Antibody variants against a Leptospira anti-sigma factor antagonist

The target is an anti-sigma factor antagonist from Leptospira, possibly a single domain of it.

Target sequence: MLIRSEIRENHIVLTVLEDILMDNSRDFHSEFEESMKTGNPEIISFFLGKVKFIDSSGIGIIIKVRNQVREKNGIVNIFGLNKSLNSVFRLSGLDKIVNLYTSEEFLSKYPIFQEFVDQNSK

Starting antibody Fv, numbered sequentially along each chain: VH: EVQLVQSGAEVKKPGASVKVSCKASGYTNGFHEDHWVRQAPGQGLEWIGGISLVLDLTYYRRKFQGRVTMTADTSTSTVYMELSSLRSEDTAVYYCARVVKPFGADSTQTTYWGQGTLVTVSS VL: DVQVTQSPSSLSASVGDRVTITCRSSQSSLDSGIQSYVSWYLHKPGKAPQLLIYDDDDRASGVPDRFSGSGSGTDFTLTISSLQPEDFATYYCLQEYGYSYTFGQGTKVEIK

Here is the predicted structure of the unmutated complex.
């Protein structure tokens, strides 16, 4: 299990439970597609607070997932990055194609996830 | 170390097109983005557009949309900017720039610049 | 698109002076998830521009410690702590907001 989902209204939060690497990128994508079958969400937010590393395959799968969401006019958010992962997003240019938030910024914009952020911010 | 060498100066008539090349040599340990910037006589720097091969995106300043095309030839390490429907106010020095974002914990971002290409538009 | 205004347009200073240049944008990144970054460039006539500061406050390779960047939101500052003879030039901020890049109009630093 690579992704745990929580849905509130039209907004799904996808907790990524492992690093996104070449060895699991296909399974990650399959679990993402399965998560999209529930509730027809318009806002998709990936919580990466448990992720330490993303390789070039992980960058590619994030781009692929973002493009799939944008084809349906959805919004892609990413939050909870550590400093190392923020640097990866900045270096690759992923920061130009998805919304990035700290957990505090995410909560400020989407207060319906207060309990989620409280449980996962420590 | 990266070097950017641009094609030579050009004189054009109004309504023509110009295509400026920018050949990169050296290697990059990281990601990079390529940009075009110009400076008209007596004016400041003006960003024209950029290209990211990683994102598969080419993006232009709105005022140039429809007149500018940027392309890359990865086999020759060359980036091109073509500006069409030239006017006298397009007279400027055109620079290519490569923003290099190296991998590594203590690596710093660097911008390399071409030498500039003077494009003169006169009747 | 984002509008970027530099202040001042020009200044006269002596070697050893502390110089402060500001860059204000019409867009605040705090209201969206799209990231915003400010860079600072030095430009002398007949030369290519030179990167001084990127990502708001990070010094580029080979840039002396006297150059520093600061700021957040819509207001950013380049500071030269002790002006040197080679620092007389025109300075530009460049705001990156997603795919959009906008130069300020420039600040000419002249010898007094």
């Amino acid at each position: 299990m690579l992704i745990r989902s929580e849905i509130r209204e039209n907004h799904i939060v996808l907790t990524v439970l492992e690093d996104i690497l070449m060895d699991n990128s296909r399974d990650f994508h399959s679990e993402f597609e399965e998560s999209m079958k529930t509730g027809n969400p318009e806002i998709i937010s990936f919580f990466l607070g448990k992720v330490k590393f993303i390789d070039s395959s992980g960058i590619g799968i994030i781009i692929k997932v973002r493009n799939q969401v944008r084809e349906k006019n959805g919004i892609v958010n990413i939050f909870g990055l550590n400093k190392s992962l923020n640097s990866v997003f900045r270096l690759s240019g992923l920061d130009k194609i998805v919304n990035l938030y700290t957990s505090e910024e995410f909560l400020s914009k989407y207060p319906i996830f207060q309990e989620f952020v409280d449980q996962n911010s420590k | 170390e990266v070097q950017l060498v641009q094609s030579g100066a050009e004189v054009k008539k109004p309504g023509a097109s110009v295509k400026v090349s920018c050949k990169a040599s050296g290697y990059t340990n990281g990601f990079h983005e390529d940009h075009w910037v110009r400076q008209a006589p007596g004016q400041g720097l003006e960003w024209i557009g950029g290209i990211s091969l990683v994102l598969d995106l080419t993006y232009y300043r709105r005022k140039f949309q429809g007149r500018v095309t940027m392309t890359a030839d990865t086999s020759t390490s060359t980036v091109y900017m073509e500006l069409s429907s030239l006017r006298s106010e397009d007279t400027a020095v055109y620079y290519c720039a490569r923003v290099v974002k190296p991998f590594g914990a203590d690596s710093t971002q660097t911008t390399y610049w071409g030498q500039g290409t003077l494009v003169t538009v006169s009747s | 698109d984002v509008q970027v205004t530099q202040s001042p347009s020009s200044l006269s200073a002596s070697v050893g002076d502390r110089v402060t240049i500001t860059c204000r944008s019409s867009q605040s990144s705090l209201d969206s998830g799209i990231q915003s970054y400010v860079s600072w460039y030095l430009h002398k006539p007949g030369k290519a521009p030179q990167l001084l500061i990127y990502d708001d406050d990070d010094r580029a390779s080979g840039v002396p410690d006297r150059f520093s960047g600061s700021g957040s939101g819509t207001d950013f500052t380049l500071t030269i702590s002790s002006l040197q003879p080679e620092d007389f030039a025109t300075y530009y901020c460049l705001q990156e907001y997603g795919y959009s890049y906008t130069f300020g109009q420039g600040t000419k630093v002249e010898i007094k």

All structures and binding effects described here come from computation rather than measurement.

The first design carries L:Q35V, and computed binding falls sharply. (H: and L: mark the antibody's heavy and light chains; unprefixed residues belong to the target.) This CDR-L1 glutamine has no steady target contact, and the valine variant cannot be placed reliably, so contacts do not explain the loss. The starting antibody remains the incumbent, the best design so far.

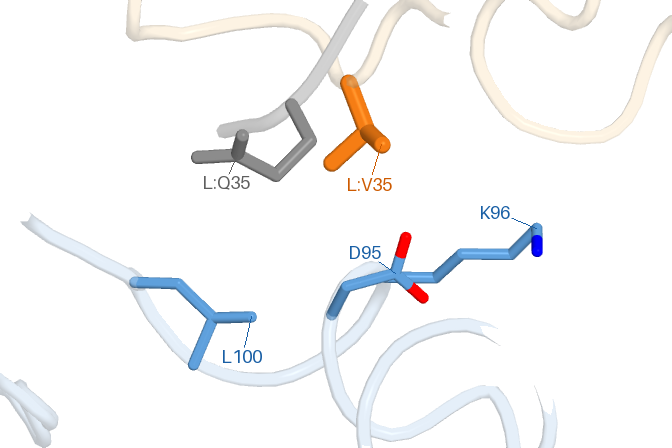
L:Q35V near target D95, K96 and L100, with the old side chain gray, the new one orange and target residues blue. Only one of the repeated predictions is pictured each time, with dashes for its possible hydrogen bonds; only those that persist from model to model count as bonds in the text.

With H:F31L, in CDR-H1, the antibody is predicted to bind far worse. The phenylalanine rests against I59 on a target helix, whereas the variant has no dependable pose. Leucine is also hydrophobic, so the ring's size or flat shape probably matters.

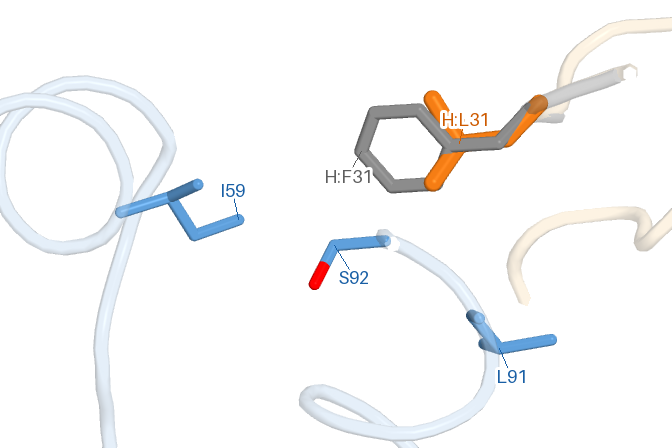
H:F31L laid onto the incumbent's pose, beside target I59, L91 and S92.

H:K101L, in CDR-H3, sends computed binding steeply down. The lysine lies against L91, a seemingly suitable neighbor for leucine, yet no convincing complex forms in the model. Lysine's reach or its charged tip may be needed.

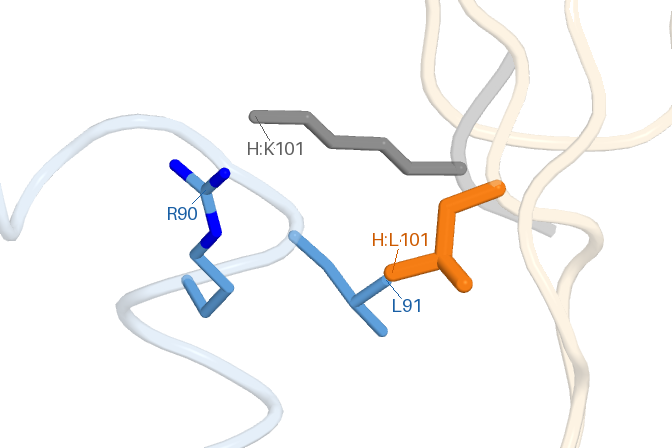
H:K101L laid onto the incumbent's pose, with target R90 and L91.

The CDR-L1 edit L:G33D gives a design predicted to bind much worse. The glycine makes no consistent target contact, and the variant's placement is uncertain. Glycine may permit a loop shape that aspartate resists, but the contacts offer no explanation.

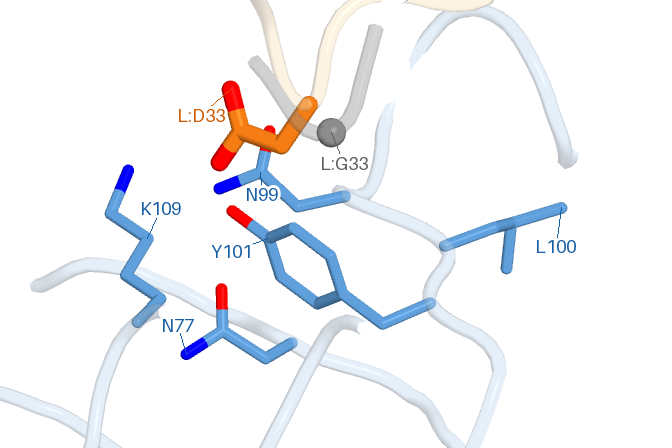
L:G33D laid onto the incumbent's pose, near target N77, N99, L100, Y101 and K109.

The next design combines H:H32Y + H:F103E, and computed binding goes up. Neither position, in CDR-H1 and CDR-H3 respectively, steadily touches the target before or after. The pose shifts, however, and H:L55 gains a hydrophobic contact with L94. The benefit may therefore be indirect, and it cannot be assigned to either edit alone. Both are carried forward in the new incumbent.

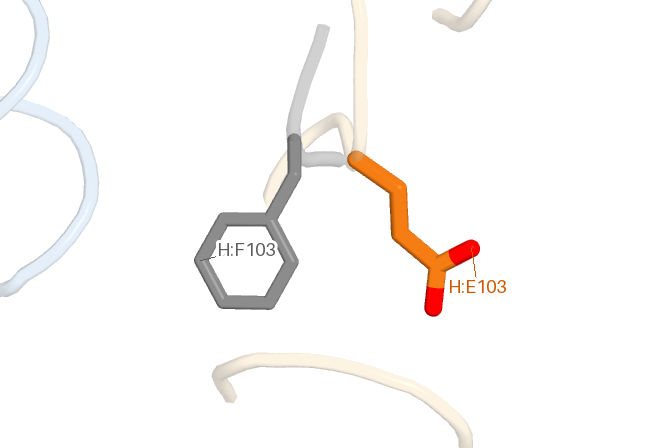
H:F103E, with no target residue close enough to draw.

For H:K101I + L:Y37R, predicted binding is far worse. In the incumbent, H:K101 meets L91 while lying near the like charge of R90, and L:Y37 in CDR-L1 leans on R90 and hydrogen-bonds to D95. The variant has no reliable pose. It removes one positive charge near R90 but may introduce another, and the effects of the two edits cannot be separated.

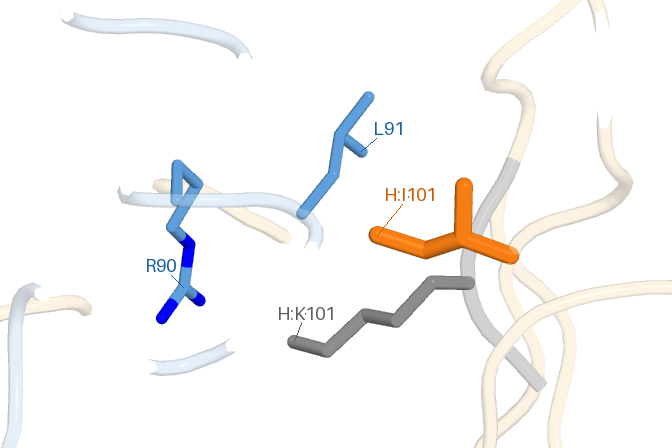
H:K101I laid onto the incumbent's pose, beside target R90 and L91.

L:Y37N on its own lowers computed binding greatly. The model no longer settles on a bound arrangement. Asparagine can form hydrogen bonds, but it probably lacks the length and broad face with which tyrosine reaches D95 and supports R90.

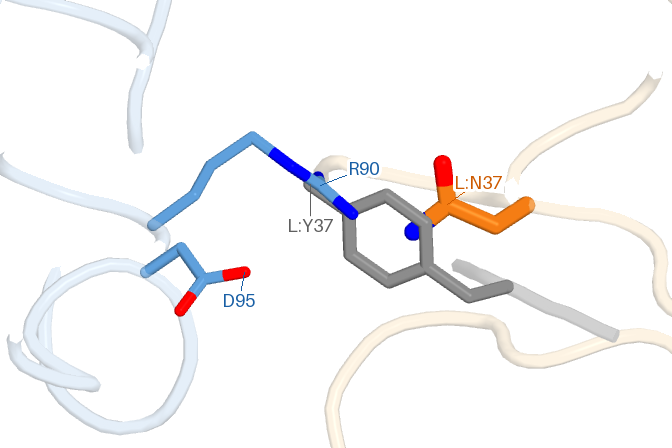
L:Y37N with target R90 and D95.

The design with L:Y101L, in CDR-L3, is predicted to bind better. The tyrosine's hydrogen bond to K96 disappears, and leucine makes no lasting contact of its own. As the pose shifts, H:F31 leaves S92 and gains D55, S56 and V88, H:L55 loses L94, and H:K101 is no longer close to the like charge of R90. The new seating plausibly outweighs the lost bond. This design becomes the incumbent.

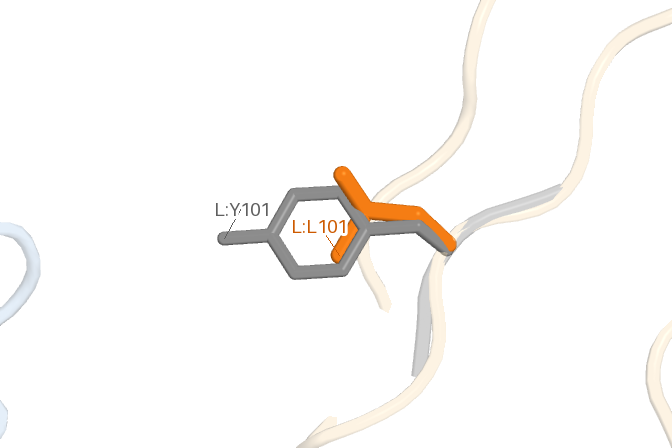
L:Y101L with the old binder laid onto the new pose and no target residue close enough to draw.

Computed binding drops steeply with H:F31H. The phenylalanine now sits against D55, S56, I59 and V88, while the histidine variant cannot be positioned with confidence. A smaller, more polar ring seems a poor match for the nonpolar side chains of I59 and V88.

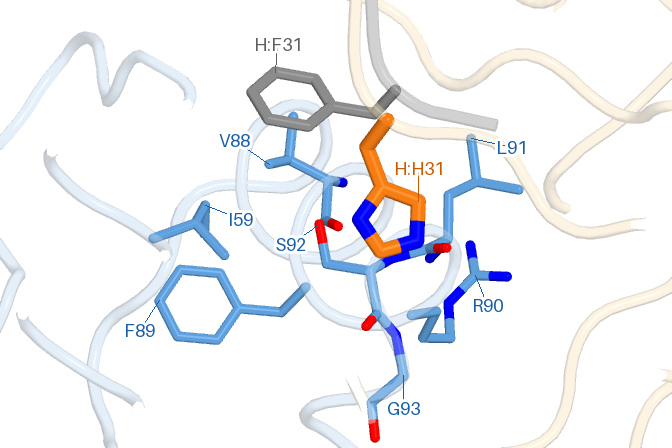
H:F31H laid onto the incumbent's pose, with target I59 and V88 through G93.

H:E33S, in CDR-H1, raises computed binding. The glutamate presses against L91 and forms a salt bridge with K96; serine only grazes L91. Meanwhile H:V54 gains contact with S92, and H:K101 with L91. A small side chain may let its neighbors settle closer, repaying the loss of the salt bridge. The edit joins the incumbent.

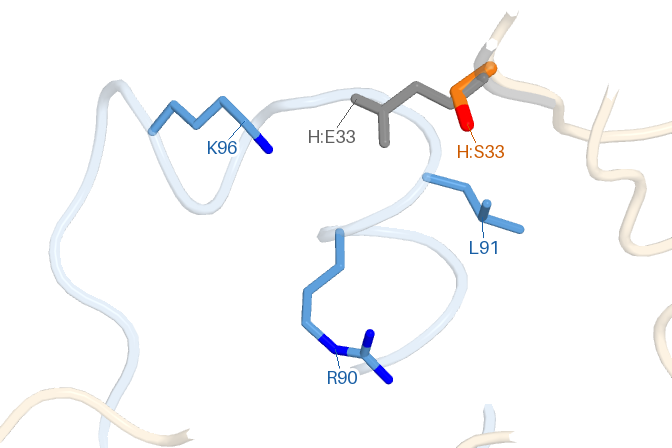
H:E33S with target R90, L91 and K96.

H:T58K leaves computed binding about the same. Neither threonine nor lysine steadily engages the target from this CDR-H2 position, which probably explains why the added charge matters little. The incumbent stands.

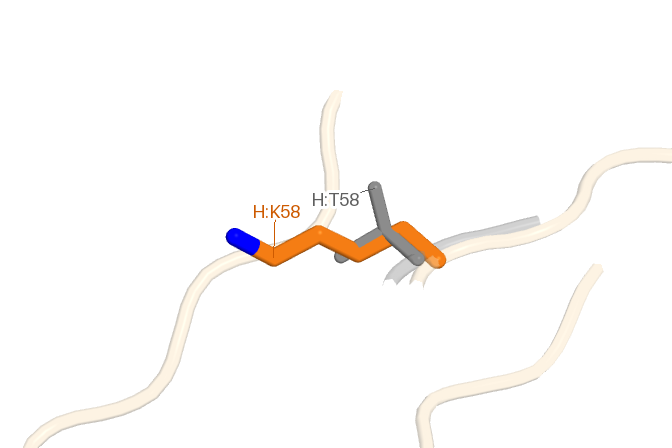
H:T58K, with no target residue near enough to show.

With L:D55Y, in CDR-L2, the design is predicted to bind far worse. The aspartate makes a salt bridge with R90, a hydrogen bond to S87 and a backbone hydrogen bond with K83. Tyrosine merely lies against K83 and N86, and heavy-chain contacts with F53, L91 and S92 are lost. New contacts from L:Q35 to target L100 and from L:E96 to K96 apparently cannot replace that compact polar network.

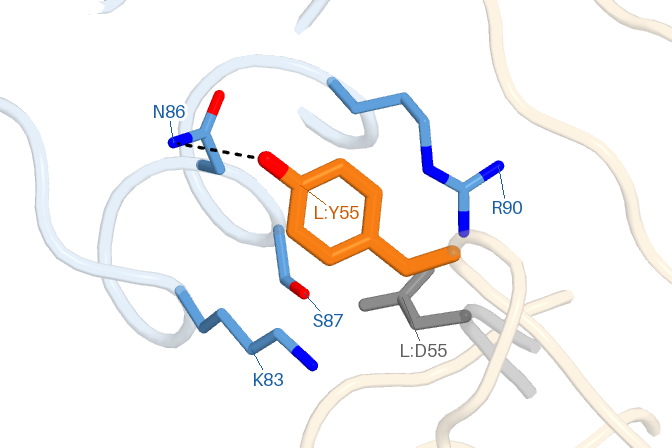
L:D55Y with target K83, N86, S87 and R90.

The pair H:F31L + H:G104Q takes computed binding far down. Leucine only brushes I59, V88 and L91, in place of phenylalanine's fuller contacts. In CDR-H3, the glycine lightly touches F53 and S84, and glutamine just skims F53. H:V54 also loses S92, and H:K101 its packing against S84 and L91. The result agrees with the earlier H:F31L design, although the glutamine may contribute.

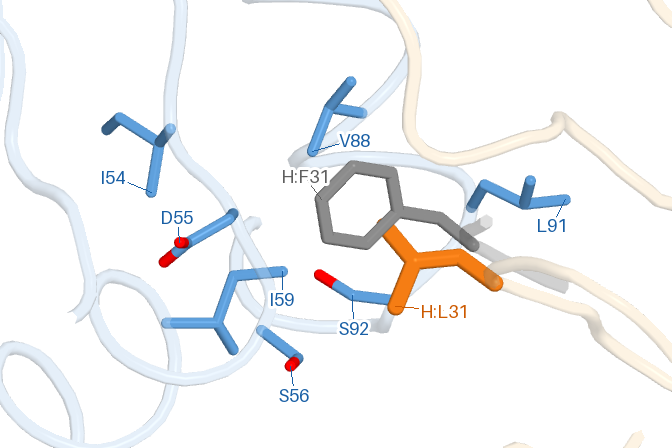
H:F31L with target I54, D55, S56, I59, V88, L91 and S92.

H:S33Y is predicted to bind worse. Where serine hardly reaches L91, tyrosine lies against both L91 and K96, and H:Q109 and L:Y99 gain contacts with L91 and D95 respectively. However, H:V54 loses S92, H:L57 loses K96 and H:E103 loses F53. Together with the glutamate result, this suggests that a larger residue here makes contacts at the expense of others.

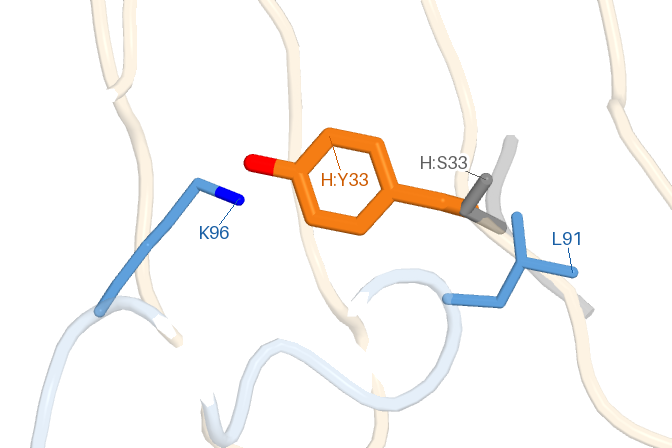
H:S33Y with target L91 and K96.

After L:E96R, a charge reversal in CDR-L3, computed binding is essentially unchanged. Glutamate pairs with R90 but lies near the like charge of D95; arginine pairs with D95 but lies against R90. Each thus has an attraction and a repulsion, which may explain the tie. Elsewhere, CDR-H2 gains contacts with G93, L94 and K96, while H:V54 loses S92 and H:K101 loses L91. The edit is not kept.

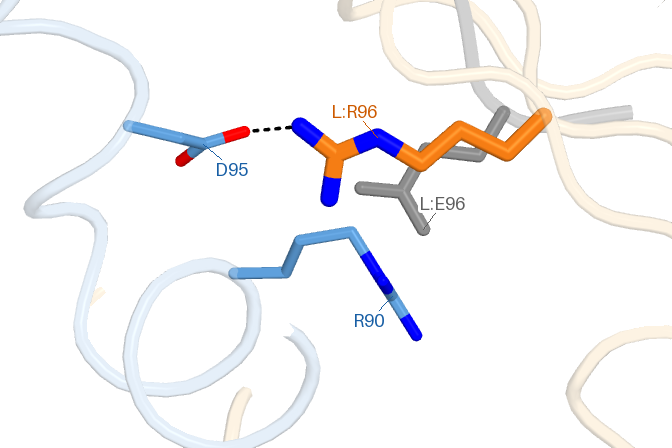
L:E96R with target R90 and D95.

The L:Y99I design is predicted to bind about as well as the incumbent. Isoleucine preserves this CDR-L3 position's packing against K96 but gives up the hydrogen bond to its backbone. H:V54 and H:K101 also lose some packing. The hydrogen bond appears dispensable, though the incumbent keeps its tyrosine.

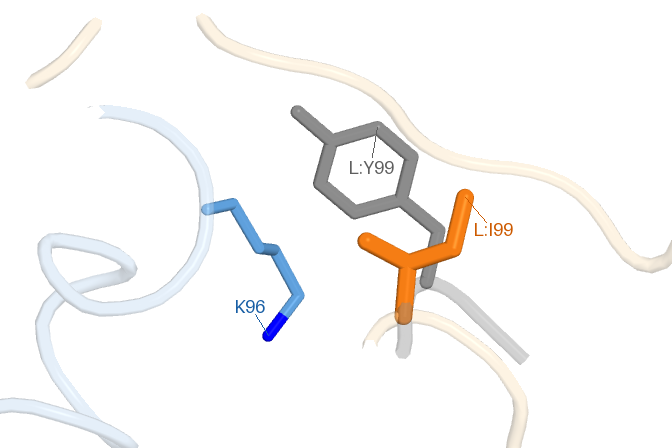
L:Y99I with target K96.

H:L57W, in CDR-H2, brings computed binding down. Tryptophan keeps leucine's contact with K96 and adds G93, and H:L55 gains L94. Yet H:S52 loses its hydrogen bond to the S92 backbone, and H:V54 also parts from S92. The bulky ring may unseat this part of the loop.

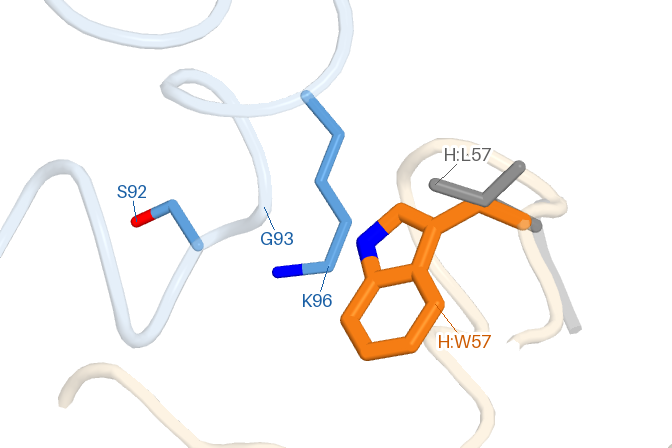
H:L57W with target S92, G93 and K96.

The best design overall carries H:H32Y + H:E33S + H:F103E + L:Y101L. It is predicted to bind far better than the start, with a confidently modelled interface.

Its sequence: VH: EVQLVQSGAEVKKPGASVKVSCKASGYTNGFYSDHWVRQAPGQGLEWIGGISLVLDLTYYRRKFQGRVTMTADTSTSTVYMELSSLRSEDTAVYYCARVVKPEGADSTQTTYWGQGTLVTVSS VL: DVQVTQSPSSLSASVGDRVTITCRSSQSSLDSGIQSYVSWYLHKPGKAPQLLIYDDDDRASGVPDRFSGSGSGTDFTLTISSLQPEDFATYYCLQEYGYSLTFGQGTKVEIK

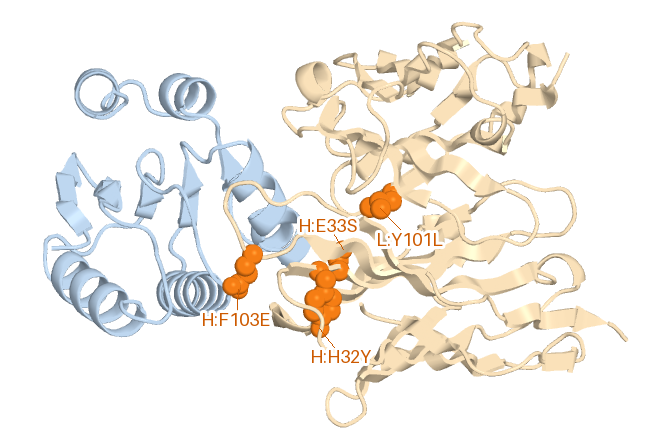
The whole final complex, with the target pale blue, the binder pale orange and side chains that differ from the start as orange spheres.

Against this target, the predictions favor a heavy chain that covers nonpolar helical surface. H:F31 supplies a large hydrophobic ring against I59 and V88, H:V54 and H:L55 meet I63, and H:V99 meets L91. H:K101 lays a long side chain along S87, V88 and L91 and hydrogen-bonds to S84. A small residue is favored at H:33, alongside a CDR-H2 that stays close to S92. H:E103 ends up against F53 and D55 and bonded to the S56 backbone, although its own contribution is not isolated.

On the light chain, the predictions favor acidic and aromatic partners for the target's basic residues: L:D55 and L:Y37 at R90, with L:D57 and L:D58 forming modelled salt bridges to K83. There appears to be some freedom at H:58, L:96 and L:99. The predictions disfavor leucine or histidine at H:31, purely aliphatic replacements for H:K101, extra bulk at H:33 or H:57, and the loss of L:D55 or L:Y37. They also argue for caution at L:G33 and L:Q35, where edits are costly even though the original residues have no steady hold on the target.